User: The target is a bacterial 5-carboxymethyl-2-hydroxymuconate isomerase: MPHLVIDYADSLAPSLDMDAIMDDLHAAAMQSGLFKETDIKVRAESWRHWRLAGNQAPLAHKHGFVNLHCHQLEGRSDDNKSRLADILMEALKPHCEAAREVSVEIVEITRATYRKHKA

The starting design is an antibody Fv: VH: QVQLVQSGAEVKKPGASVKVSCKASGYKFRLSIINWVRQATGQGLEWMGWMNPFLNEEGYAQKFQGRVTMTRNTSISTAYMELSSLRSEDTAVYYCARQKFTGEPEGLSGMDVWGQGTTVTVSS VL: QSVLTQPPSVSAAPGQKVTISCSGSSSNIGSLYVYWYQQLPGTAPKLLIYSNNKRPSGIPDRFSGSKSGTSATLGITGLQTGDEADYYCGTSESSLSYDQVFGGGTKLTVL

A model of the two together, with the target as the first chain:
Amino acid sequence: MPHLVIDYADSLAPSLDMDAIMDDLHAAAMQSGLFKETDIKVRAESWRHWRLAGNQAPLAHKHGFVNLHCHQLEGRSDDNKSRLADILMEALKPHCEAAREVSVEIVEITRATYRKHKA
Amino acid sequence: QVQLVQSGAEVKKPGASVKVSCKASGYKFRLSIINWVRQATGQGLEWMGWMNPFLNEEGYAQKFQGRVTMTRNTSISTAYMELSSLRSEDTAVYYCARQKFTGEPEGLSGMDVWGQGTTVTVSS
Amino acid sequence: QSVLTQPPSVSAAPGQKVTISCSGSSSNIGSLYVYWYQQLPGTAPKLLIYSNNKRPSGIPDRFSGSKSGTSATLGITGLQTGDEADYYCGTSESSLSYDQVFGGGTKLTVL
């Protein structure tokens, strides 16, 4: 743990440098002081079908969404989680100028039901 | 191979400013914090502040707030510390030192790599 | 004034053991990790101990660290004349801050 999961509107793909985004999110997660570097996982997937704000016209050449879920183990303080969310948003948002909405969510995983095998 | 190399010694008059550079090599500069620490002759280590090149943030010890500025140029992996309104009490050796993120429970490592030091002499 | 208190000096003969204490509070040593630094005369400090009791690569096992309550201890066994140096403890100021705190330093003399 953690898993950093990026979901985005597929129409944003030409404006998103996903390799740079994933590198910055990896570095941002490290800045939190919560995670060992070797435990950080990042992945992204586009959504071909999406709807935002009832399909309103683009505002200032912006459209679509980029969403980041950070899955982490339970038990951290609200202050640490809030700081983690802020750091991740600060790293993500500059890459996403074409997106109408950018969001970050911290998702807790129950320790008792988590299993990992590492080769 | 990880190395911090500082600029040379400086002699300044009271009221002047000094800017010390610290060039990093052998690691990804943006992934670690640079601290600045000074030491007057015969005295202990005095922490001055930190600079985070990834977040573009700095934090200063209260004693130096308003007189110190810590900056960076990431394209050349170099950190800078500028101290203004110099006084004779600012005569010291100034060090830069790296601190890595380690994850819980520690969060930050100790200062594992130090520059060689820069002697700043303030005399009239 | 340092919030981490060290004795100003300690001394021991070659081959003996010495300990150097670092006293703090529940908000620093009591809840945060302790580092130790060695500064040989005329040189920059070097990280000696991190995470209370771990040694970086290249630091011999005759250097050890421990922590109990609000106090930390650096132990040096098999004392050598080359160990004559100043020793500093350090911590972060809090878990929510990158700010750092040093102890006042302890001069070790090997007699």

How does it sit on the target?

Expert: Mostly through its heavy chain. Numbering each chain sequentially, heavy R30 forms a salt bridge with target D24, and heavy N52 hydrogen-bonds to target Q31. Heavy L31, F54, L55 and F101 lie against that same helical stretch. Heavy E104 reaches the target loop at G33 and L34 and pairs with target R76, while light Y98 hydrogen-bonds to target R83. All structures and binding effects here are computed and would need experimental confirmation.

User: The first step is heavy F54L+E106G. Heavy F54 rests on target D24, A27, A28 and Q31; heavy E106 has no steady contact. Is the interaction likely to be reinforced?

Expert: Yes, likely reinforced, so this becomes the incumbent, the design to build on and beat. Heavy L54 trades target Q31 for A91, and heavy G106 grazes target G33. The binder shifts: heavy K28, L55 and G103 engage target D23, I87 and E37 respectively, while heavy L31 and E104 lose contacts. Smaller side chains may let it settle better, though neither change can be credited alone.

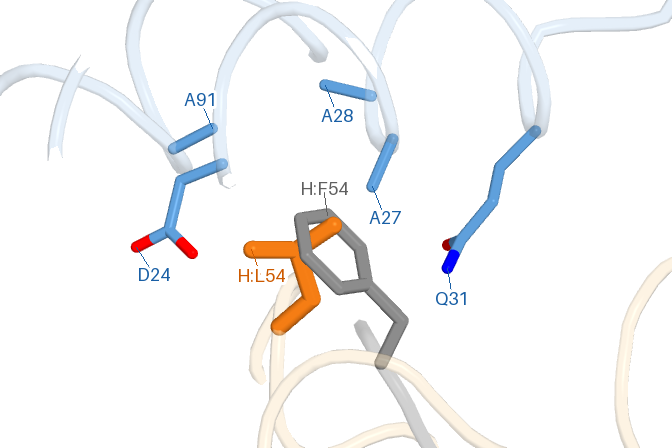
Heavy F54L near target D24, A27, A28, Q31 and A91, with the old side chain gray, the new one orange and the target's residues blue. Dashes in these pictures mark polar contacts in a single prediction; the text follows the consensus of the predictions, so the two can differ.

User: Heavy N52 hydrogen-bonds to target Q31, and heavy F101 leans on target M30 and Q31. Does heavy N52Y+F101L improve affinity?

Expert: No, predicted affinity drops sharply. No reliable pose emerges, so I can only infer that tyrosine crowds a small polar site, leucine covers less surface than the ring, or both.

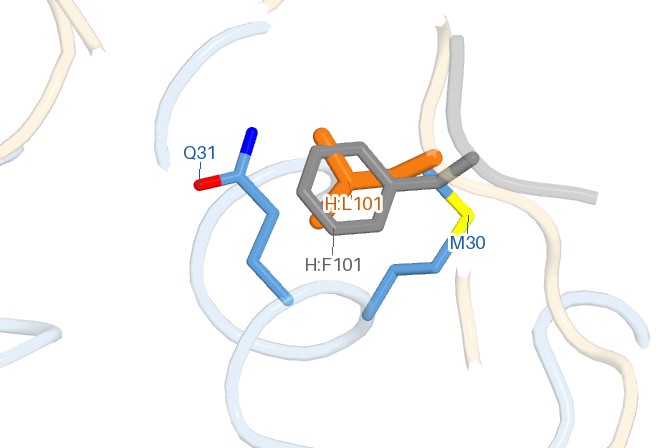
Heavy F101L, laid onto the incumbent's pose, beside target M30 and Q31.

User: Heavy L54 sits against target D24, A27, A28 and A91. Is heavy L54N likely to harm binding?

Expert: Yes, likely very harmful. The variant's placement is uncertain, but a polar amide is probably a poor match for this alanine-rich patch, where it would shed water with few hydrogen bonds in return.

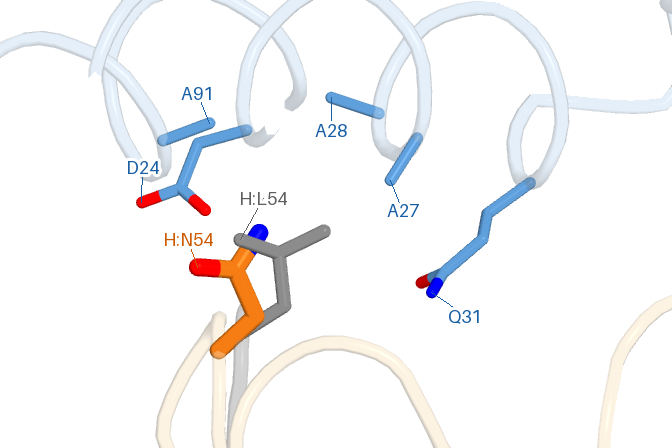
Heavy L54N, laid onto the incumbent's pose, among target D24, A27, A28, Q31 and A91.

User: Should heavy L54V, at that same patch, bind worse than the incumbent?

Expert: Yes, it is predicted to bind far worse. There is no trustworthy pose, but being nonpolar is apparently insufficient. Valine is shorter and branches next to the backbone, so it may not reach the alanines.

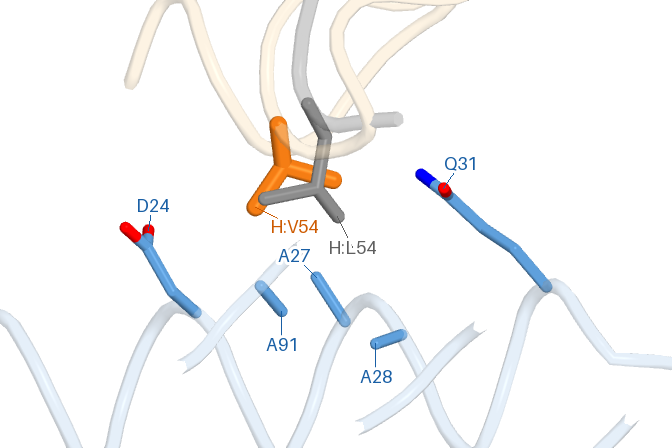
Heavy L54V with target D24, A27, A28, Q31 and A91.

User: Heavy F101 contacts target M30 and Q31, while heavy M111 has no lasting target contact. Rate heavy F101R+M111N as positive, negative or null for affinity.

Expert: Negative, most likely, with the pose unresolved. Arginine may be a poor substitute for a ring against methionine, or the heavy M111 change may unsettle the binder's own loop.

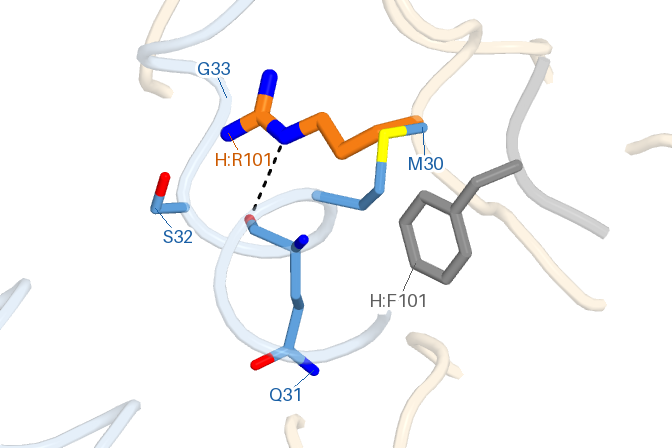
Heavy F101R with target M30, Q31, S32 and G33.

User: Heavy F101R+E104G replaces that ring again, along with a glutamate that only brushes target K36. Is the interaction likely to be reinforced?

Expert: No, likely badly undermined, and the new contacts cannot be assigned. Every variant lacking heavy F101 fares worse, which suggests that the ring matters, although each carries a second change.

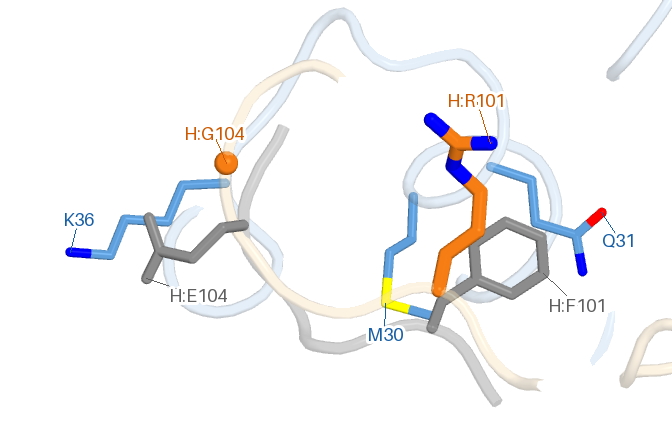
Heavy F101R+E104G, laid onto the incumbent's pose, near target M30, Q31 and K36.

User: Heavy L31 only skims target D23, D24, A27 and Q31, and heavy E57 has no steady partner. Does heavy L31W+E57K improve affinity?

Expert: Yes, predicted affinity improves greatly, making this the incumbent. Heavy W31 presses against target D23 and A27 and hydrogen-bonds to D24. Heavy K57 meets target E90, and light L96 gains a backbone hydrogen bond to target R83. The indole plausibly fills a loose spot while donating to the acid, and replacing glutamate may remove repulsion from target E90. Their shares cannot be separated.

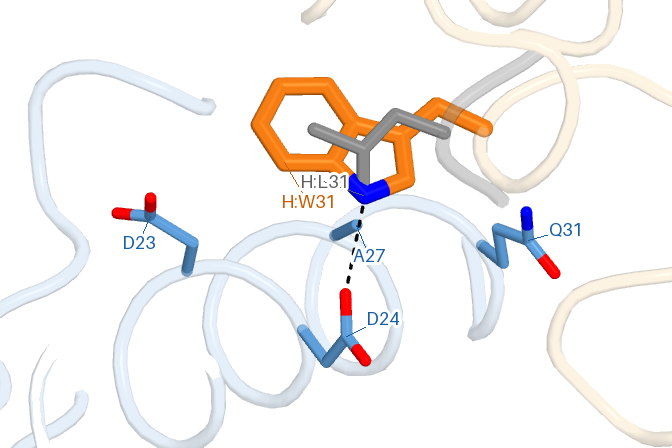
Heavy L31W with target D23, D24, A27 and Q31.

User: Heavy W31Y+K57H changes both again, the ring on target D23, D24 and A27 and the lysine on target E90. Is that likely to be harmful?

Expert: No, likely beneficial, and both changes carry forward. Heavy Y31 keeps the hydrogen bond to target D24 and the contact with A27, and heavy H57 stays on target E90. Target A91 passes from heavy L54 to heavy L55. The fit may be snugger, but such similar contacts do not clearly explain the gain.

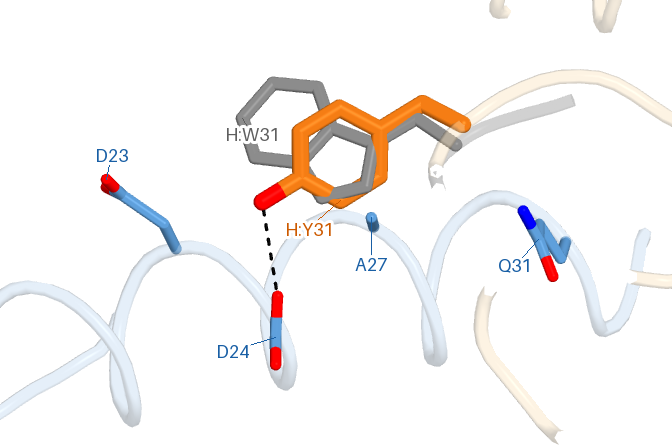
Heavy W31Y with target D23, D24, A27 and Q31.

User: Heavy L55 lies along target I87, E90 and A91. Should the heavy L55I variant bind worse than the incumbent?

Expert: No, it is expected to bind better, and it takes over as incumbent. Heavy I55 touches the same residues, so the reason is unclear; its branching may simply suit this helix face better.

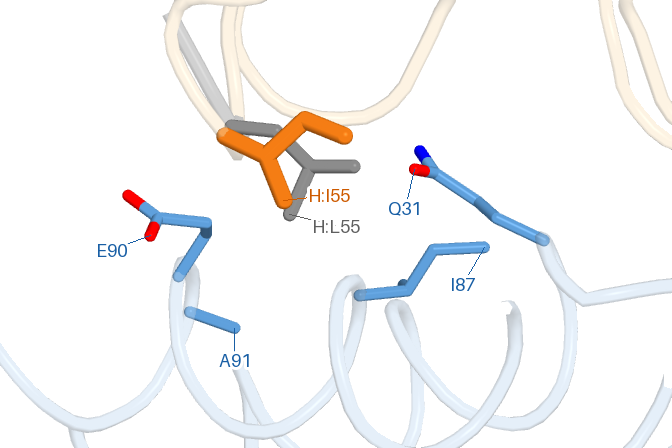
Heavy L55I with target Q31, I87, E90 and A91.

User: Heavy L54 covers target D24, A27 and A28, and heavy E104 grazes target F35 and K36. Rate heavy L54I+E104D for affinity.

Expert: Strongly negative, most likely. Heavy I54 holds only target D24, heavy D104 just reaches target F35, and light L96 loses target D79 and N80. As with valine, branching beside the backbone may keep heavy position 54 off the alanines, though the shorter acid could contribute.

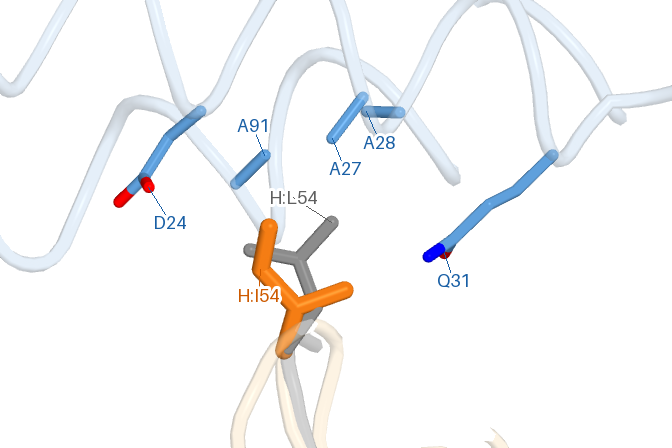
Heavy L54I with target D24, A27, A28, Q31 and A91.

User: Heavy I55 rests on target I87, E90 and A91, and heavy G103 hydrogen-bonds to target E37, backbone to backbone. Is heavy I55F+G103Y likely to reinforce the interaction?

Expert: No, it likely undermines it severely. Heavy F55 keeps the same neighbours, while heavy Y103 lies on target G33, F35 and K36 without the backbone bond. The pose moves, costing heavy Y31 its bond to target D24 and heavy P105 its contact with target F35. Heavy H57 swaps packing for a hydrogen bond to target E90, and heavy K28 gains a salt bridge to target D23. The added bulk probably displaces the binder.

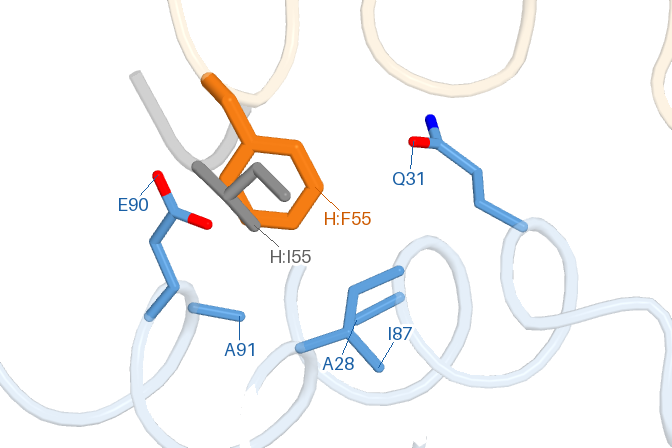
Heavy I55F with target A28, Q31, I87, E90 and A91.

User: Heavy G103 has that bond to target E37, and light L96 contacts target D79, N80 and R83, with a backbone hydrogen bond to the last. Does heavy G103I + light L96W improve affinity?

Expert: No, predicted affinity drops. Heavy I103 preserves its backbone bond, but light W96 retains only packing against target R83. Tryptophan may be too large there, though isoleucine could carry its own cost.

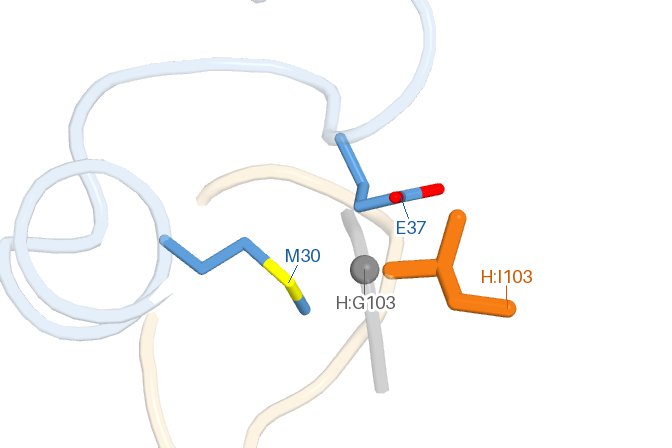
Heavy G103I with target M30 and E37.

User: Heavy L54H+G103R replaces the leucine on target D24, A27 and A28 and the glycine bonded to target E37. Is it likely to be harmful?

Expert: Yes, likely very harmful, and no dependable pose is found. Histidine may suit the alanines as poorly as asparagine seems to, and arginine may crowd the loop.

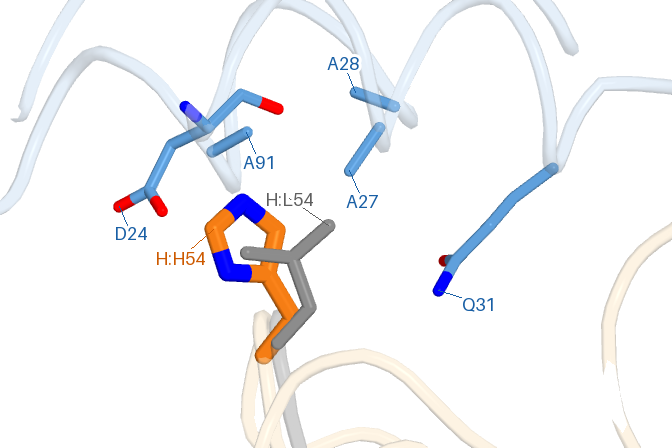
Heavy L54H, laid onto the incumbent's pose, among target D24, A27, A28, Q31 and A91.

User: Heavy N56 has no stable target contact, and heavy E104 only brushes target F35 and K36. Should heavy N56S+E104G bind worse than the incumbent?

Expert: Yes, it is predicted to bind much worse. Heavy S56 still lacks a steady partner, and heavy G104 skims target G33 and F35. The losses lie nearby: heavy I55 leaves target I87, heavy G103 loses its bond to target E37, and heavy P105 leaves target F35. One or both replaced residues may hold the binding loops in shape.

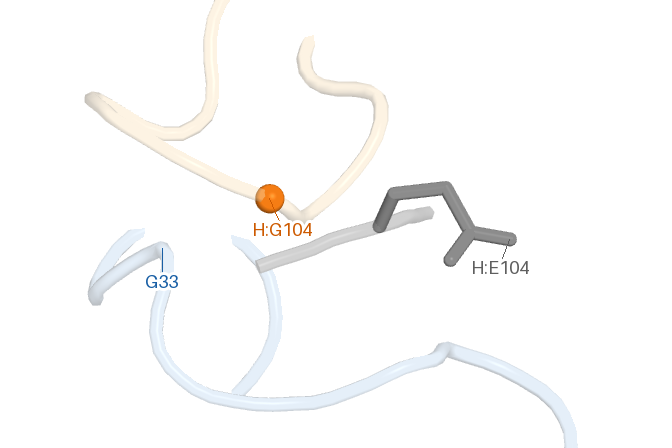
Heavy E104G near target G33, with the incumbent laid onto the new pose.

User: Which design comes out best overall?

Expert: The incumbent from the heavy L55I step, which has a confidently modelled interface and is predicted to bind far better than the start. It carries heavy L31Y+F54L+L55I+E57H+E106G: VH: QVQLVQSGAEVKKPGASVKVSCKASGYKFRYSIINWVRQATGQGLEWMGWMNPLINHEGYAQKFQGRVTMTRNTSISTAYMELSSLRSEDTAVYYCARQKFTGEPGGLSGMDVWGQGTTVTVSS VL: QSVLTQPPSVSAAPGQKVTISCSGSSSNIGSLYVYWYQQLPGTAPKLLIYSNNKRPSGIPDRFSGSKSGTSATLGITGLQTGDEADYYCGTSESSLSYDQVFGGGTKLTVL

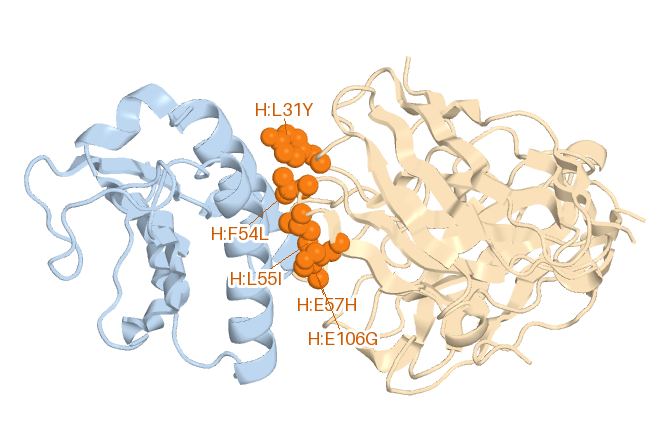
The whole final complex, target pale blue and binder pale orange, with side chains that differ from the start as orange spheres.

User: What does this target want from a binder?

Expert: The predictions favor precisely shaped nonpolar side chains against its helices: heavy L54 on target A27 and A28, and heavy I55 on target I87, E90 and A91. Single changes support both.

Evidence from paired changes favors an aromatic hydrogen-bond donor at heavy 31 facing target D24, histidine or lysine over glutamate at heavy 57 facing target E90, and keeping heavy F101 on target M30 and Q31. Along the target loop, heavy G103 and G106 make backbone bonds to target E37 and G33, while heavy P105 covers target F35 and K36. Heavy R30 pairs with target D24, heavy N52 and light Y98 hydrogen-bond to target Q31, and light L96 rests on target D79, N80 and R83.

The predictions disfavor polar or beta-branched residues at heavy 54 and, less certainly, extra bulk at heavy 52, 55 and 103 or light 96. They also favor retaining heavy N56 and E104, however little those touch the target.